Engineer: The target is a Knr4/Smi1-like domain-containing protein from Actinomadura, possibly a single domain of it.

Target sequence: MEWMWNRQVVLAALASLGDKGELGPPCRLEELLDLERRLDVRLPESYRDFVLRVGDGGAGPGHGLWPLRRSAKWADRGVYAPRYLATPFPFTARVPGERFEELDEHADYEDALTGSMIIAEIGHGAYFRMVVTGASPGRVWRDEVRGLRGALTPGLDFADWYANWLLRLGALKGTPAGRRRLV

Starting 70-residue minibinder: MAESTPEQRREHDEMAARIRALIANPKTDPDELAELLRRLVEDPYPLTSAALNAGLALFVAVHQRVKARQ

Co-folded model of the target and the binder:
């Protein structure tokens, strides 16, 4: 009953973007179920539906979506491995970067970001990070702790995050390139 | 990011229903569809999921009908 992706519509919209519109093939259900069992998680419903029915990795915000296997492998680390992804994400509101300056000198700030996985790179040391386990599964955060803004900021649910990107990018391509100068 | 009010969410859901009705008619002028797409994208408030979904369908319809006209 949550967001259900229309594969034909999404792929047609992506095709209008040329080289920037390509997605990897959808995950096989068996492989996804094995991953969820191994990591002891349920992937957020909108993301899960996307990778099963639309595609896995490729076109998306930032430098593009990571394939699920890459996102999950990256998350299988830190002090809670292999339980990193199954341990709840501890934040619900914007976190200033100074919060992470109090960590042990041998700890990486990402070790505190349990229950989440990187799904895309923003660039310049920043990431889009989706909550898998926590208060709002599927919420995509801007992880700019080591970026210019120095903060961890909540954003949209995955479905809205991706659809908003696609709609706005598609509208930019469809808008006349220039405006006549009136003066 | 300011949250949408109940009124804004209702307006977006009404827009989504209007979009679906217009797309369902193959004779709807693609220039009318393109204008509606522009208004939707330029909305300063977060779109609801229904409005985003309808907006993607609208974008595809505009693209296809403009291409077919050429």
């Amino acid at each position: 009953m949550e967001w259900m992706w229309n594969r034909q519509v999404v792929l047609a919209a992506l095709a209008s973007l040329g080289d920037k519109g390509e997605l990897g093939p959808p995950c096989r259900l068996e492989e996804l179920l094995d991953l969820e069992r191994r990591l002891d998680v349920r992937l957020p419903e909108s993301y899960r539906d996307f990778v099963l029915r639309v595609g896995d990795g490729g076109a998306g915000p930032g430098h593009g979506l990571w394939p699920l296997r890459r996102s999950a492998k990256w998350a299988d680390r830190g002090v809670y491995a292999p339980r990193y992804l199954a341990t709840p994400f501890p934040f619900t509101a914007r976190v200033p970067g100074e919060r992470f300056e109090e960590l042990d000198e041998h700890a990486d700030y990402e070790d505190a970001l349990t229950g989440s996985m990187i799904i895309a790179e923003i660039g310049h040391g920043a990431y889009f990070r989706m909550v898998v386990t926590g208060a709002s599964p599927g919420r995509v955060w801007r992880d700019e702790v080591r970026g210019l803004r120095g903060a961890l900021t909540p954003g949209l649910d995955f479905a809205d995050w991706y659809a908003n990107w696609l709609l706005r990018l598609g509208a930019l391509k469809g808008t006349p390139a220039g405006r006549r100068r009136l003066v | 990011m300011a949250e949408s009010t109940p009124e804004q969410r209702r307006e977006h859901d009404e827009m989504a229903a209007r979009i679906r009705a217009l797309i369902a008619n193959p004779k709807t002028d693609p220039d009318e569809l393109a204008e509606l797409l522009r208004r939707l994208v330029e909305d300063p408030y977060p779109l609801t999921s229904a409005a985003l979904n309808a907006g993607l369908a609208l974008f595809v319809a505009v693209h296809q009908r403009v291409k077919a006209r050429q």

How does the binder sit?

Analyst: Every structure and binding change here is a computational prediction, with no observation behind it. The binder's third helix lies across a mostly helical patch. Its S49, L52 and N53 touch target W3, with S49 also hydrogen-bonding to target D160. Binder L52 and L56 cover the target's D160 to L167 stretch, while F59, V60 and H63 meet the helix spanning target V9 to S16. From the second helix, binder V41 rests on target L167, R168 and A171 and makes a backbone hydrogen bond to R168.

Engineer: Call the best design so far the template. What does the substitution S49T do?

Analyst: The prediction is essentially level, so the template stays. Threonine keeps a hydroxyl and the hydrogen bond to target D160, and losing the contact with target W3 has no evident cost.

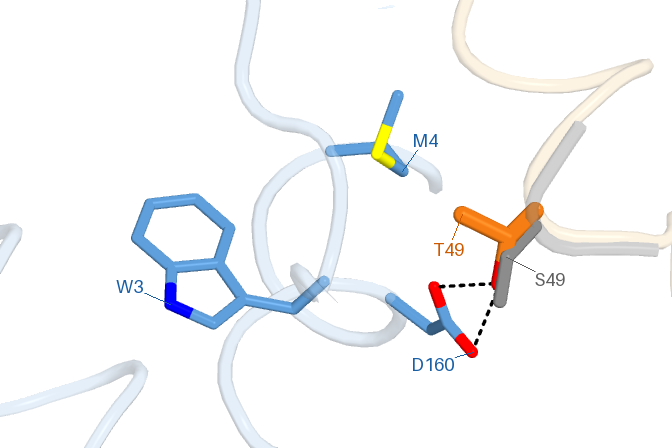
S49T near target W3, M4 and D160, with the old side chain gray, the new one orange and target residues blue. Here and below, any dashes link polar atoms that lie close in one sampled model; the description keeps to bonds found in a majority of the models.

Engineer: And H63D, farther along that helix?

Analyst: The modelled interface improves, making this candidate the template. Histidine lay against target S16, whereas aspartate has no steady partner. The pose shifts, however: binder D43 gains a backbone hydrogen bond to target R168, and binder F59 reaches target A171. The benefit may come from that reseating.

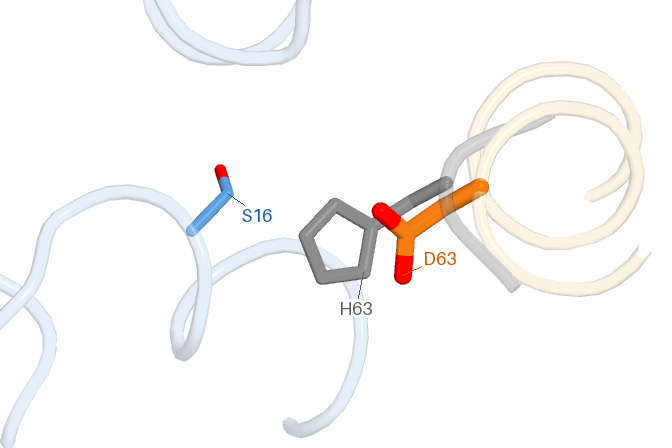
H63D beside target S16.

Engineer: What about V41F with D43E?

Analyst: That candidate falls far behind in the prediction, with no reliable placement on the target. Binder V41 fitted against target L167, R168 and A171, and both replaced residues bonded to R168 through the backbone. A phenyl ring might crowd that close approach, but the two substitutions cannot be judged separately.

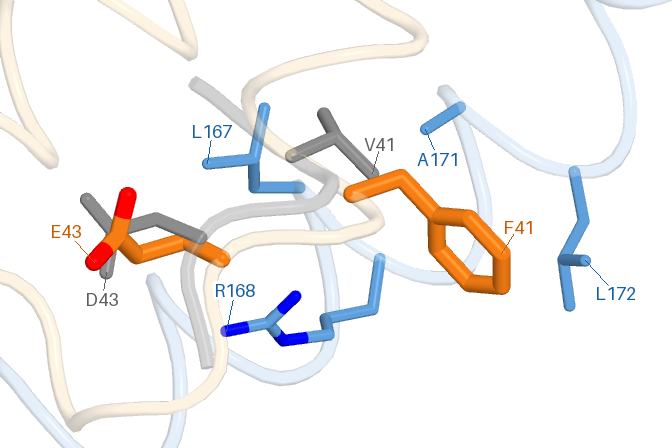
V41F and D43E with target L167, R168, A171 and L172.

Engineer: How does L37W fare?

Analyst: The modelled interface deteriorates sharply. Leucine sat against target A171 from the second helix; with tryptophan, the binding position becomes uncertain. The large, rigid indole probably does not fit there.

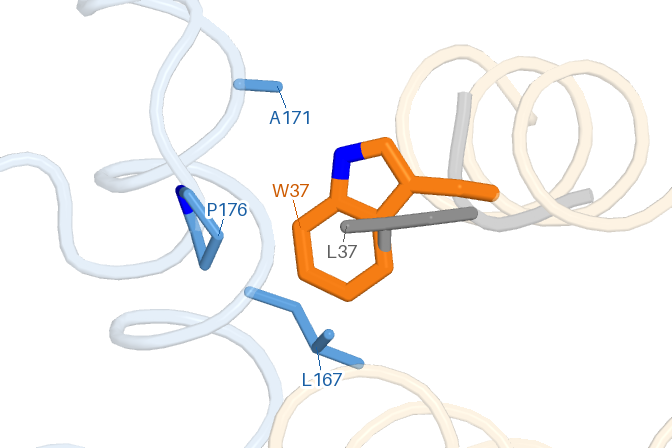
L37W near target L167, A171 and P176.

Engineer: Suppose V41E is paired with Q70L.

Analyst: The pair comes out far behind in the prediction, and no convincing complex forms. Binder Q70, at the chain's end, had no stable contact. I suspect the charge placed where valine met target L167 and A171, although this candidate does not isolate it.

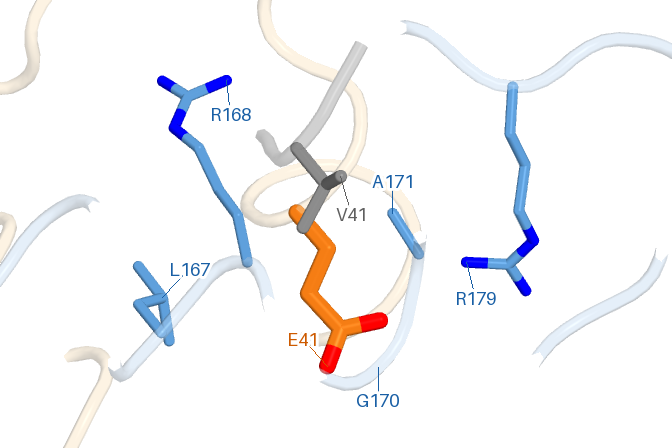
V41E with target L167, R168 and A171.

Engineer: And A34W together with L56F?

Analyst: There is a large deterioration in the modelled interface, leaving no dependable pose. Binder A34 had no steady partner, while L56 nestled against target L166 and L167. Both substitutions add aromatic bulk, and either could disturb the fit.

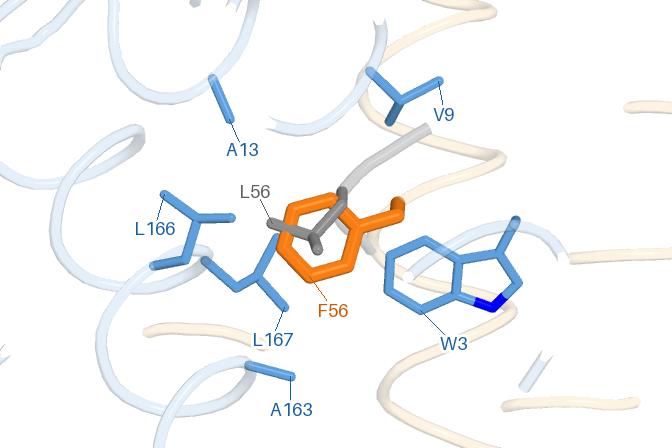
L56F among target V9, A163, L166 and L167.

Engineer: What happens with L37V?

Analyst: It comes out behind in the prediction and is dropped. Valine still touches target A171, but binder F59 no longer does. A shorter, beta-branched side chain, less suited to a helix, may support the arrangement less well than leucine.

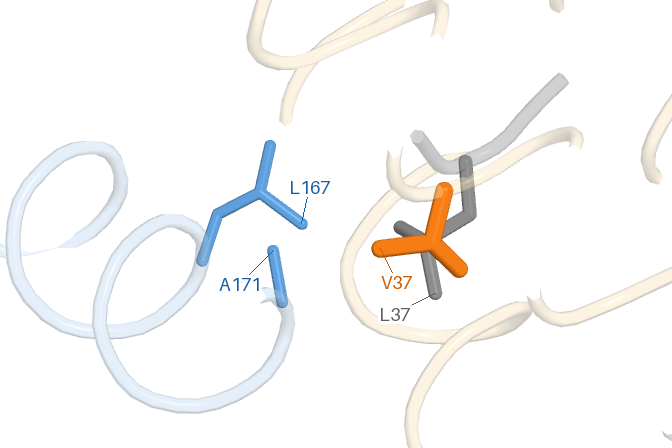
L37V beside target L167 and A171.

Engineer: What about L56W alone?

Analyst: The modelled interface deteriorates badly. Leucine's contacts with target L166 and L167 give way to an uncertain pose. This time the loss belongs to position 56, suggesting that the hydrophobic space between the target's helices cannot accommodate an indole.

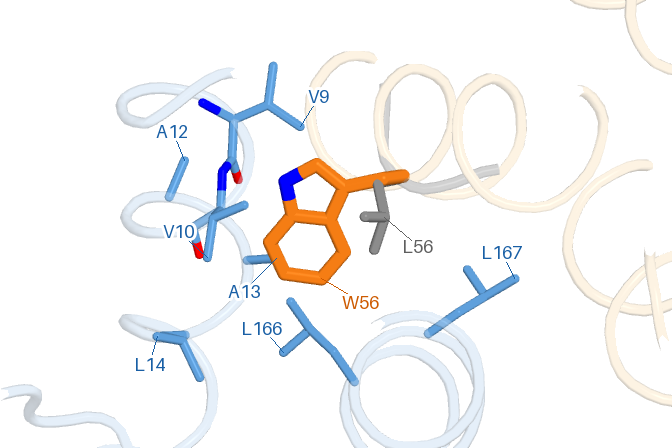
L56W, laid onto the earlier design's pose, with target V9, A13, L166 and L167.

Engineer: How does D31E compare?

Analyst: It roughly ties in the prediction, so the template is unchanged. Aspartate had no steady contact, whereas the longer glutamate reaches target L182. The pose shifts, bringing binder L47 onto target R168, while binder L37 and V41 lose target A171 and V41 stops packing against R168. Gains and losses seem to cancel.

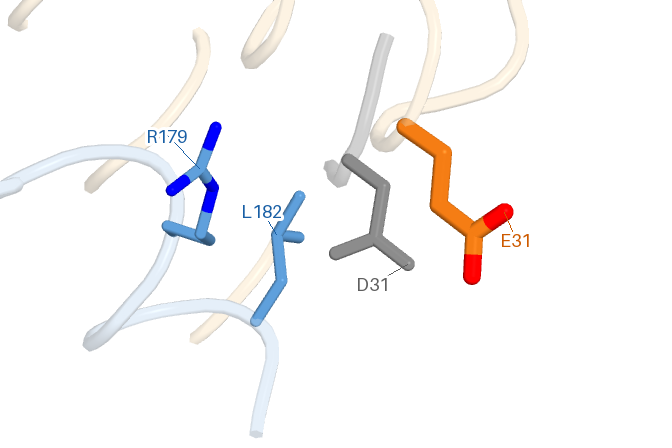
D31E near target R179 and L182.

Engineer: And D31Q at the same position?

Analyst: The modelled interface holds about steady, and the template keeps its aspartate. Glutamine finds no lasting partner either, and a shift in pose separates binder F59 from target A171. The negative charge here appears dispensable.

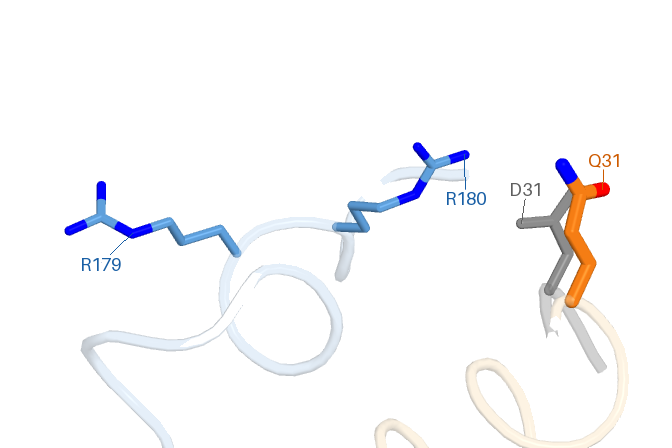
D31Q near target R179 and R180.

Engineer: What do E14A and R38A do together?

Analyst: They come out ahead in the prediction, and both enter the template. Neither original residue had a steady target contact. Binder A14 still has none, but A38 settles against target T175. As the pose shifts, binder L37 also reaches T175, L56 gains target A163, and V60 gains target A13. The binder gives up the D43 bond to target R168, the L52 contact with W3 and the F59 contact with A171. Removing the long arginine may allow a closer approach, though E14A could contribute too.

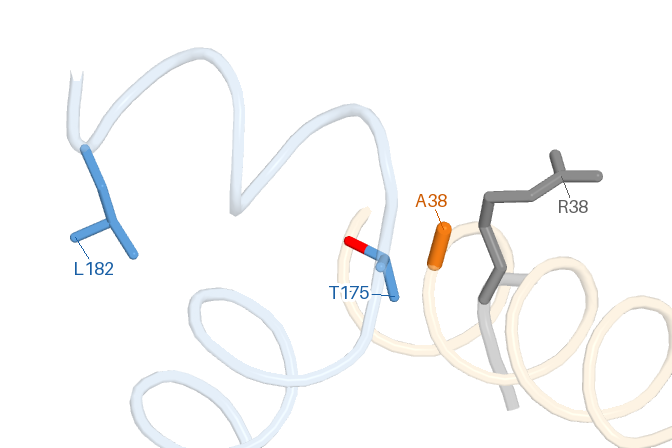
R38A with target T175 and L182.

Engineer: How about R20Y with A50K?

Analyst: The modelled interface improves, and this candidate becomes the template. Neither position touches the target consistently before or after, so the contacts explain neither the gain nor which substitution supplies it.

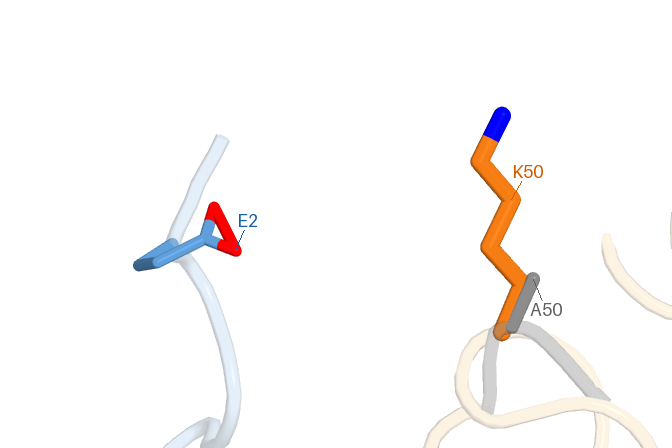
A50K near target E2.

Engineer: What if V41F is combined with L52A?

Analyst: The prediction puts that candidate far behind, without a trustworthy pose. Binder V41 lay against target L167 and A171, and L52 covered target D160, A163 and N164. Phenylalanine could crowd one patch while alanine leaves a gap at the other; their shares of the loss are unknown.

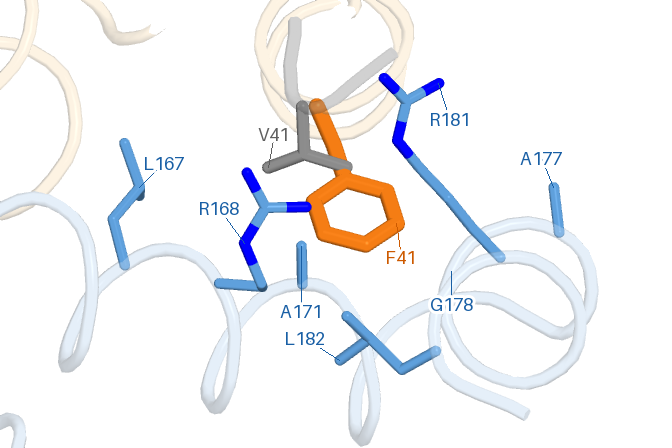
V41F with target L167, R168 and A171.

Engineer: And E42A with N53D?

Analyst: The modelled interface deteriorates, so neither is kept. Binder E42 only grazed target R181, and alanine loses that contact. Binder N53 leaned on target W3, whereas aspartate merely brushes target N6 and V9. Losing the tryptophan contact is a plausible cause, but removing a negative charge near the arginine could also matter.

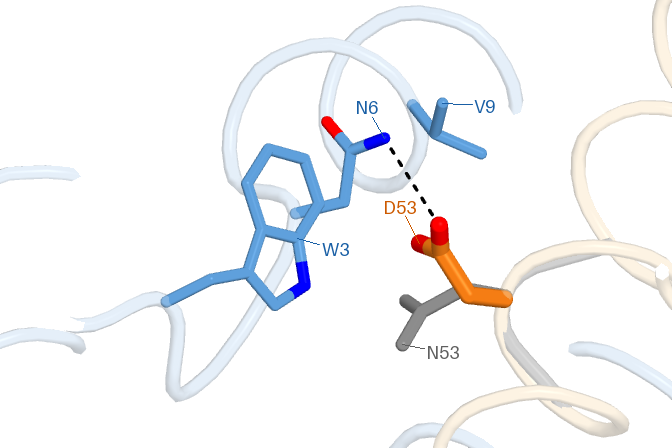
N53D near target W3, N6 and V9.

Engineer: What comes of L37E with L56M?

Analyst: They finish far behind in the prediction, with no credible docking position. Binder L37 met target A171, and L56 sat among target V9, A163, L166 and L167. Glutamate brings charge to a nonpolar contact, while methionine stays hydrophobic but is more flexible. Either or both could be responsible.

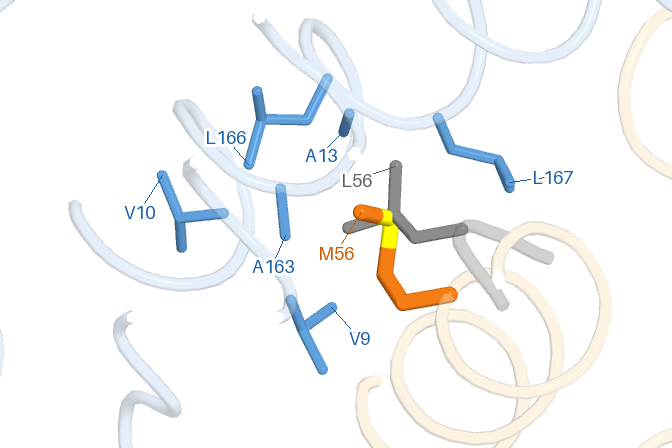
L56M among target V9, A163, L166 and L167.

Engineer: Which design is best overall?

Analyst: The template carrying E14A, R20Y, R38A, A50K and H63D. It comes out far ahead of the start in the prediction, with a confidently modelled interface.

Final sequence: MAESTPEQRREHDAMAARIYALIANPKTDPDELAELLARLVEDPYPLTSKALNAGLALFVAVDQRVKARQ

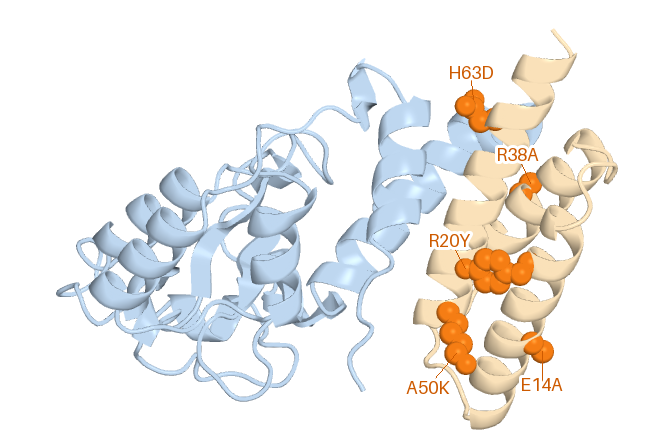
The whole final complex, with the target pale blue, the binder pale orange and side chains that differ from the start as orange spheres.

Engineer: So what does this target want from a binder?

Analyst: The predictions favor medium-sized aliphatic side chains at the center: binder L37 on target A171, V41 on L167 and A171 with its backbone bond to R168, L52 on D160, A163 and N164, and L56 among V9, A163, L166 and L167. Binder F59 and V60 extend that nonpolar surface over target A13 and its neighbors.

At the edges, they favor a small residue at binder 38 against target T175, serine or threonine at 49 for target D160, and probably neutral asparagine at 53 against target W3. Aspartate suits position 63: in the final model it hydrogen-bonds to target S16 and forms a salt bridge with target K173, although binder K67 leaves a like charge nearby.

They disfavor tryptophan at binder 37 or 56, and valine at 37. Charge at 37 or 41, phenylalanine at 41, phenylalanine or methionine at 56, and alanine at 52 also look risky, though that evidence comes only from paired substitutions.